The starting design was a 70-residue minibinder that lay with its first and third helices against a largely helical face of its target, a response regulator from Acetobacteraceae.

Target sequence: MQGEARPLALIVEDEALLALLVEDLLVAEGFDTSIATTGAEATTSATAAGQITVAVVNLRLGSDLAGQRIIRALRQQIPDLPVVVMTGFGADAPQADLRGLGWPTMRLAKPGGYPELAAAIWEVIDQAHTGRRPEAGRRAADQIGAA

Starting binder: PREEVLRRILKRAREELGFDEEEIREFLRELIELMRELYPGGEEPDEEFFRRIARIVRKFLVRRIERARQ

A model of the two together, with the target as the first chain:
């Protein structure tokens, strides 16, 4: 770990309680954070920030496929940006279809995924640094874009 | 108003965080105590309230991890 520089996490979430929960979890892991409540804010923050290490994206920003578009927009600027997606949509829902959005991407289901967020963050960061794909035993829904 | 804020927080805890009935009752007690601590004059909740709630929620999440290990 560099001595003074803290990694920066982008949090894309429009519910204040949930955004601050994710912030608290990431600060406990040593991250600085930036909170965006819309896709436009997220892409503006990515442009303005020096180096975003990871993004946590909640797909429920409204009722459509906004999360997919946000991830694509962020990766236009930062192609290998590690992303963790928080979703309450079922794996078969169109809103939960993250295939083709790029790698490394990990999906965490709400509500049970919040306890796993810290591990997921470090996993996608490690994947981006090493290029290592997870073993086949990991659930397909948790890893997106691996092939 | 305070009651509406609490109701919305509890709804999110159940729906987004998966709190069961026992967790909801305990969480409500903590929210009421926190409101009394921070806003004894009936002031409207602000960002500090939500930051404190996030830490309380983290406590519930940690306990879930510990229970799963036993």

All structures and effects described here were predicted computationally, not measured, so real binding may differ.

From the binder's helix 3, Ile53, Ala54, Val57 and Leu61 covered a hydrophobic patch made of the target's Leu17, Leu20 and Leu21, and Ile65 rested on target Pro115. Alongside, binder Arg51 formed a salt bridge with target Glu23, while Arg55 and Arg58 paired with target Asp24. From helix 1, Arg12 paired with target Glu15 and Glu16 with target Lys110, and the binder's own Leu17 sat against target Leu18 and Tyr114. Each round modified the best design so far, which I'll call the template.

When introduced into this binder in round 1, leucine in place of Arg12 improved predicted binding. Leucine gave up the salt bridge with target Glu15 but still leaned on that residue, and it also reached target Leu17. The added hydrophobic contact was probably worth more than the charge pair. This variant became the template.

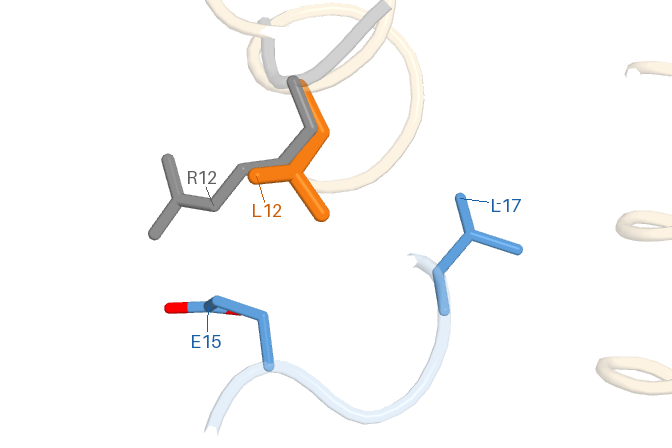
Leucine in place of Arg12 beside target Glu15 and Leu17, with the old side chain gray, the new one orange and the target's residues blue. The close-ups each come from a single predicted structure, whose polar contacts are dashed; the text goes by what most predictions agree on, which may be fewer bonds.

The round 2 variant, with tyrosine in place of Glu16, was predicted to be a far weaker binder than the template. Glutamate had touched target Leu18 and paired with Lys110, whereas the variant could not be placed reliably on the target. Losing the charge and adding a bulky ring may both have hurt.

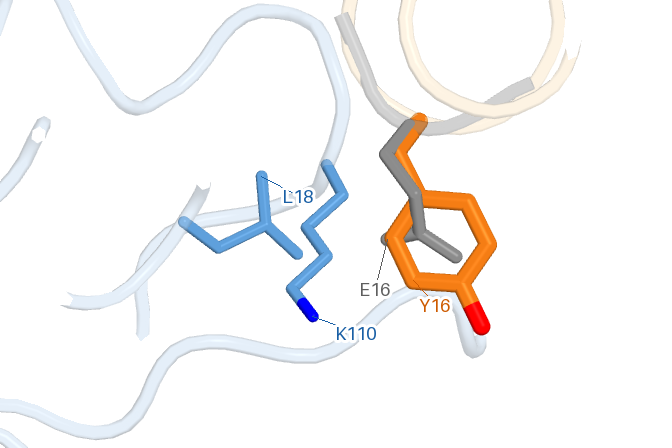
Tyrosine in place of Glu16, with target Leu18 and Lys110.

When round 3 put tyrosine in place of Arg51, leucine in place of Arg55 and lysine in place of Leu61, modelled binding was greatly weakened. No dependable complex emerged. Arg51 had paired with target Glu23, Arg55 by now only grazed Asp24, and Leu61 had rested on Leu21. A lost salt bridge and a charge beside a target leucine were both plausible causes, but their effects could not be separated.

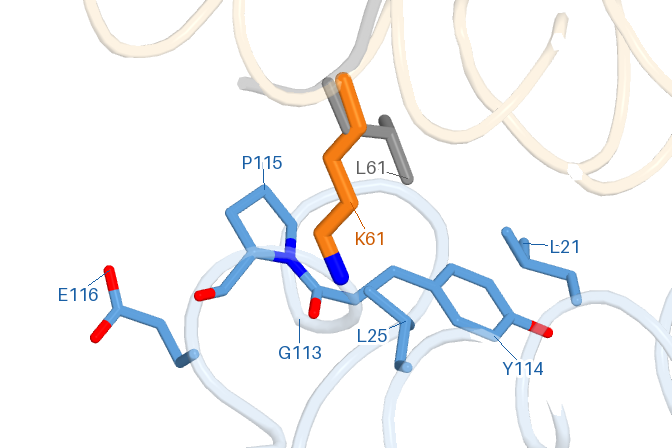
Lysine in place of Leu61, with the variant overlaid on the template's pose near target Leu21, Leu25, Tyr114 and Pro115.

Round 4 assessed lysine in place of Arg8, tryptophan in place of Arg51 and lysine in place of Ala54; the binder was predicted to fall far short of the template. The arginines had formed salt bridges with target Glu15 and Glu23, respectively, and Ala54 had sat against Leu20. A long, charged side chain might fit poorly in alanine's space, though with three changes and no trustworthy structure, that remained a guess.

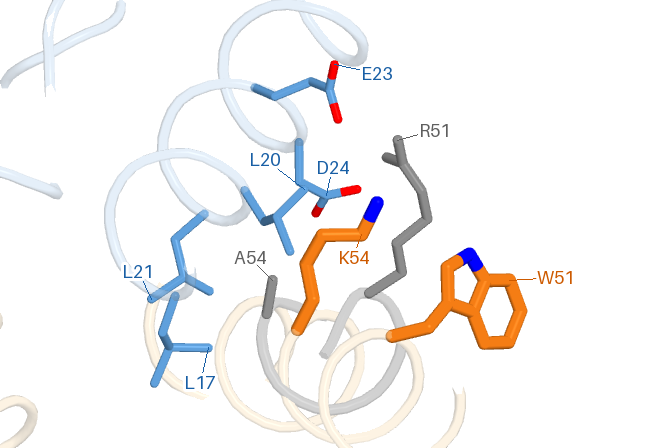
Lysine in place of Ala54 and tryptophan in place of Arg51, near target Leu20, Leu21 and Glu23.

Introduced alone in round 5, glutamate in place of Arg51 severely impaired predicted binding. Arginine had lain across target Leu20 and paired with Glu23, and the variant had no convincing bound arrangement. The likely explanation was that an acid facing Glu23 turned attraction into repulsion.

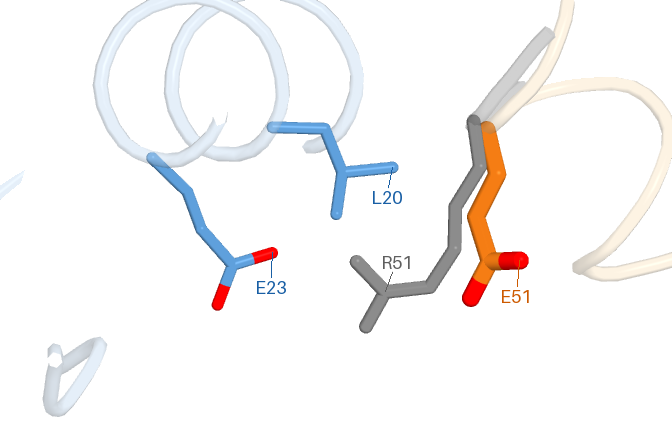
Glutamate in place of Arg51, with target Leu20 and Glu23.

The round 6 variant, with alanine in place of Ile65, was about level with the template in computed binding. Isoleucine had packed against target Pro115, which alanine only brushed, so this contact seemed to contribute little. The template kept Ile65.

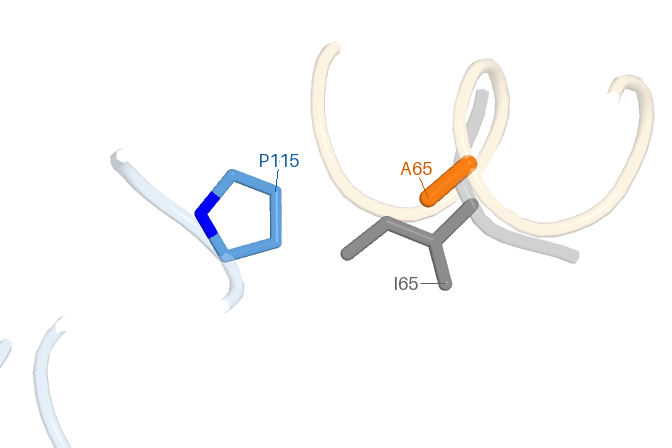
Alanine in place of Ile65 beside target Pro115, with the earlier binder overlaid on the new pose.

When tyrosine was introduced in place of Leu12 in round 7, predicted binding dropped sharply. Leucine had fitted against target Glu15 and Leu17, but the tyrosine variant found no clear position on the target. A rigid ring may have been unable to settle where leucine and the flexible arginine could.

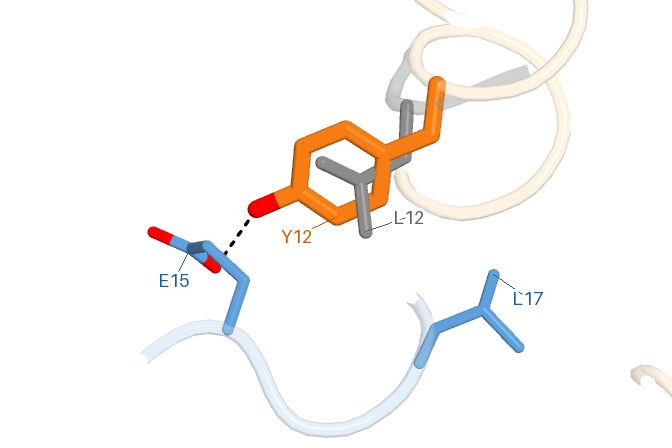
Tyrosine in place of Leu12, with target Glu15 and Leu17.

Round 8 assessed threonine in place of Ile9, valine in place of Phe50 and leucine in place of Ala54; the binder was expected to underperform the template by a wide margin. Ile9 had lightly touched target Leu17, Phe50 had skimmed Leu17 and Leu20, and Ala54 had rested on Leu20. Crowding at position 54 was one possibility, but there was no reliable complex to inspect, and the other substitutions could have disturbed the binder's own packing.

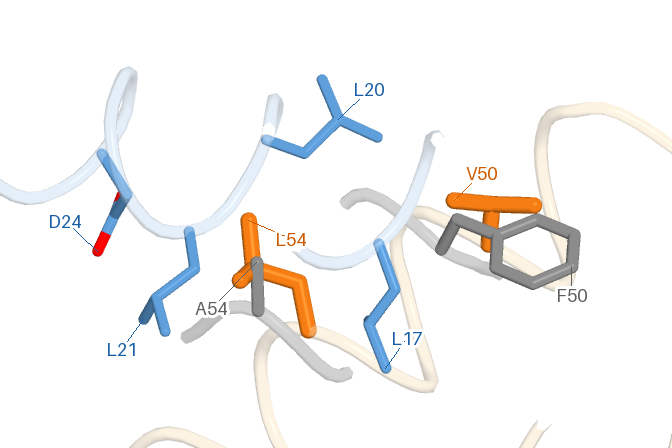
Leucine in place of Ala54 and valine in place of Phe50, near target Leu17, Leu20 and Leu21.

In round 9, phenylalanine in place of Leu12 strongly impaired modelled binding. As with tyrosine, leucine's contacts with target Glu15 and Leu17 gave way to an uncertain placement of the whole binder. Since phenylalanine lacks tyrosine's hydroxyl, the aromatic ring itself looked like the problem.

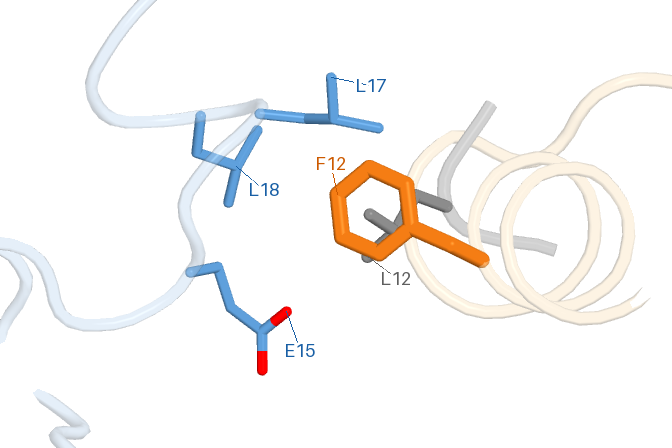
Phenylalanine in place of Leu12, with target Glu15, Leu17 and Leu18.

The round 10 variant, with isoleucine in place of Glu16, was a weaker binder than the template in the prediction. Isoleucine still met target Leu18, and binder Leu12 gained a contact there too, but the packing and salt bridge with Lys110 disappeared. Hydrophobic contact apparently could not replace this charge pair.

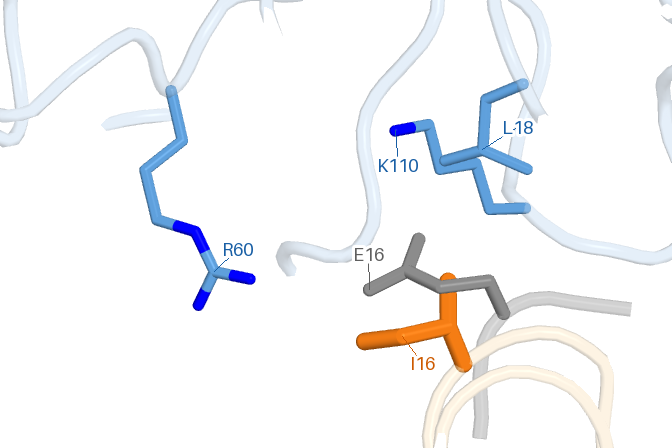
Isoleucine in place of Glu16, with target Leu18, Arg60 and Lys110.

When round 11 introduced valine in place of the binder's Leu17, lysine in place of Arg51 and glutamine in place of Arg58, computed binding was weakened. Leucine had sat firmly on target Leu18 and Tyr114, while the shorter valine merely brushed these, Leu21 and Pro111. Lys51 stayed on target Leu20 without pairing with Glu23, and Gln58 touched Asp24 and Leu25 without a salt bridge. Any of these losses could have contributed.

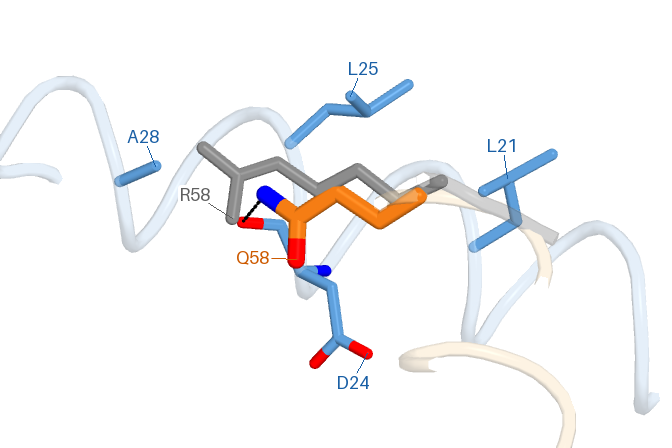
Glutamine in place of Arg58, with target Leu21, Asp24, Leu25 and Ala28.

Round 12 assessed valine in place of Ile65; the binder was predicted to perform like the template. Valine, like alanine before it, made only glancing contact with target Pro115, again suggesting that close packing there was dispensable. The substitution was not kept.

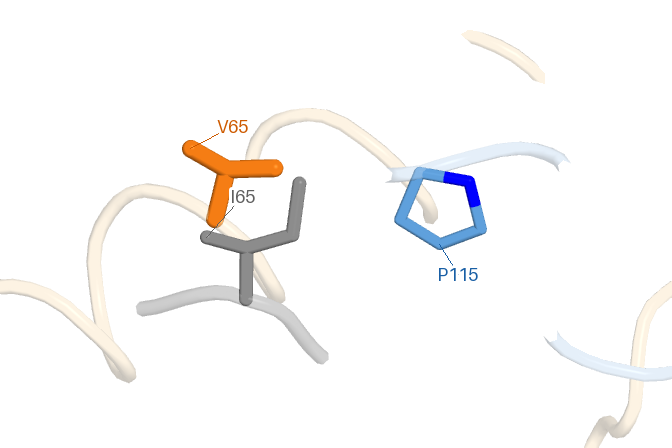
Valine in place of Ile65, with target Pro115.

Introduced together in round 13, valine in place of Arg8, aspartate in place of Glu16 and aspartate in place of Arg51 greatly impaired predicted binding. The original residues had paired with target Glu15, Lys110 and Glu23, respectively, and the variant yielded no credible complex. Removing two positive charges near target acids, and making one of those positions negative, could have explained it, though this round isolated no single cause.

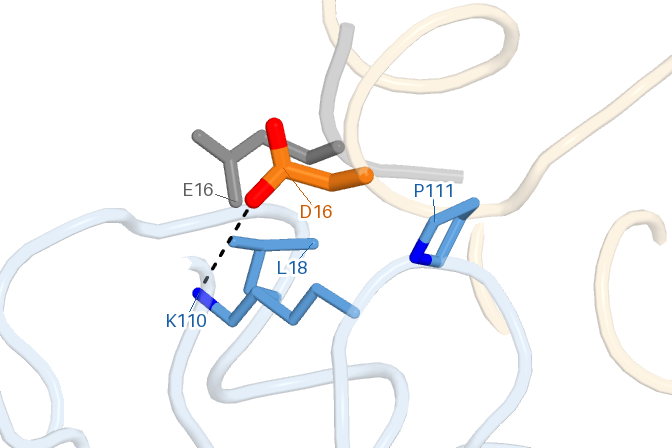
Aspartate in place of Glu16, with target Leu18, Lys110 and Pro111.

The round 14 variant, with only aspartate in place of Glu16, was predicted to be a stronger binder than the template. Aspartate kept the same packing on target Leu18 and Lys110 and the same salt bridge, so the contacts did not explain the gain. The result did suggest that round 13 had suffered from one or both arginine substitutions. Asp16 joined Leu12 in the template.

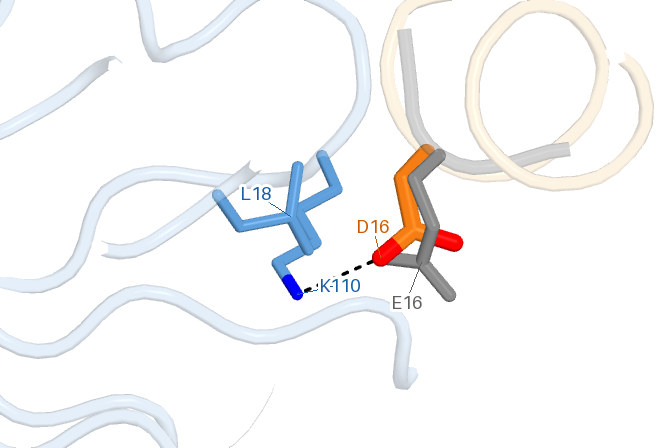
Aspartate in place of Glu16, with target Leu18 and Lys110.

When lysine was introduced in place of Asp16 in round 15, expected binding fell steeply. Aspartate had paired with target Lys110, and the variant could not be positioned with any certainty. Two lysines facing each other would presumably repel, which fitted the preference for an acid here.

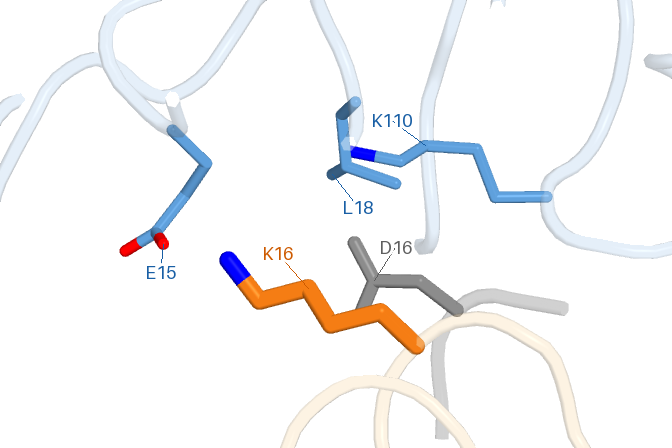
Lysine in place of Asp16, with target Glu15, Leu18 and Lys110.

Round 16 assessed aspartate in place of Leu12, valine in place of the binder's Leu17 and tyrosine in place of Ile53; the variant was predicted to do far worse than the template. Leu12 had touched target Glu15 and Leu17, binder Leu17 had met Leu18 and Tyr114, and Ile53 had rested on target Leu17. An acid beside Glu15, looser packing and an oversized ring were all candidates, with no dependable structure to decide among them.

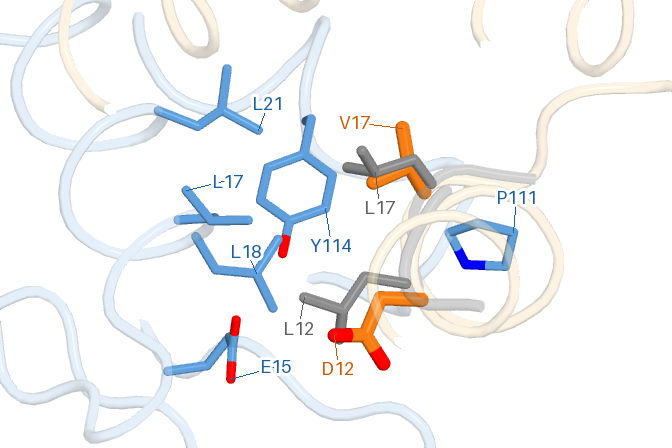
Valine in place of binder Leu17 and aspartate in place of Leu12, near target Glu15, Leu17, Leu18 and Tyr114.

In round 17, histidine in place of Arg8, tyrosine in place of Phe50 and alanine in place of Ile53 together greatly improved predicted binding. His8 exchanged the salt bridge with target Glu15 for a hydrogen bond and packing. Tyr50 kept phenylalanine's contact with target Leu17 and added Ala16, while Ala53 scarcely reached the target Leu17 that isoleucine had covered. The smaller residue may have let its neighbours settle better, but none of the three was tested alone. All were carried into the template.

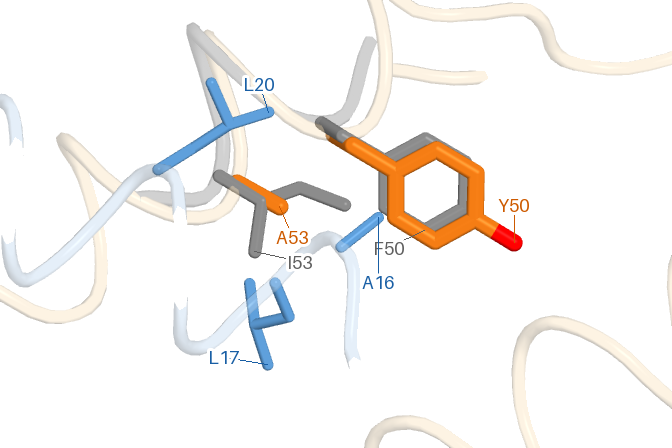
Tyrosine in place of Phe50 and alanine in place of Ile53, with target Ala16, Leu17 and Leu20.

The round 18 variant, with valine in place of Ile9, was essentially no different from the template in modelled binding. Shortening the side chain by one carbon reduced its packing on target Leu17 to a light touch, apparently at little cost. Ile9 stayed.

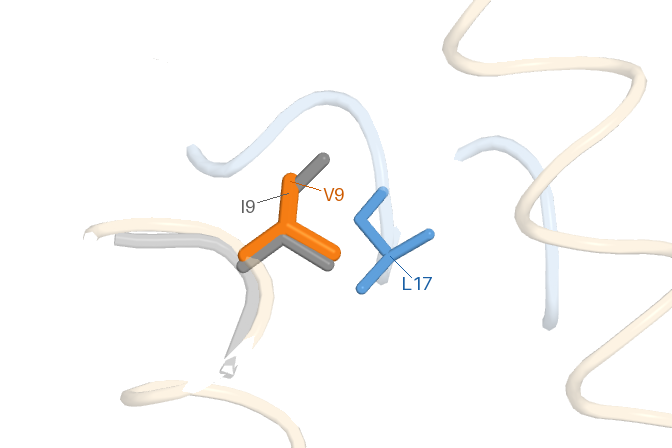
Valine in place of Ile9, with target Leu17.

The best design overall was therefore the round 17 variant, predicted to bind far better than the start and with a confidently modelled interface. It carried histidine in place of Arg8, leucine in place of Arg12, aspartate in place of Glu16, tyrosine in place of Phe50 and alanine in place of Ile53.

Final binder: PREEVLRHILKLAREDLGFDEEEIREFLRELIELMRELYPGGEEPDEEFYRRAARIVRKFLVRRIERARQ

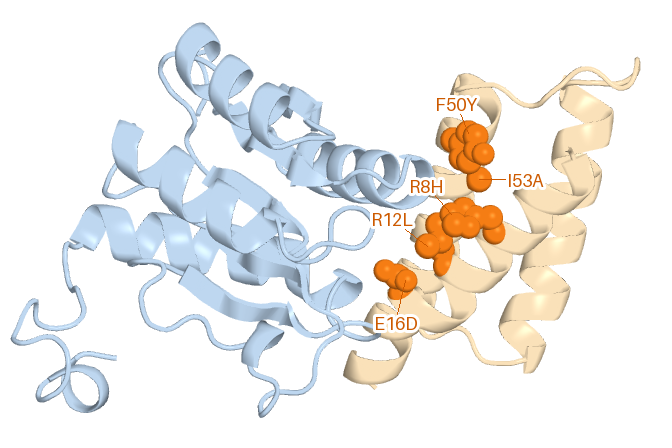
The whole final complex, with the target pale blue, the binder pale orange and the side chains that differ from the start as orange spheres.

For this target, the predictions favored aliphatic side chains over its exposed leucines, bordered by partners for its charged residues. On binder helix 1, that meant leucine at 12 against target Leu17 and an acid at 16, preferably aspartate, which in the final design paired with both target Lys110 and Arg60. On helix 3, the best design retained Arg51 and Arg58 opposite target Glu23 and Asp24, although only position 51 was tested alone. His8, Tyr50 and Ala53 were favored as a set around target Glu15, Ala16 and Leu17.

The binder's Leu17, Ala54, Val57 and Leu61 completed the hydrophobic face. The evidence for keeping them was less direct, since Val57 was never changed and the others changed only within combinations that fared worse. Positions 9 and 65 tolerated smaller aliphatic residues. What the predictions most clearly disfavored was an aromatic ring at 12, loss of the negative charge at 16, and an acid at 51.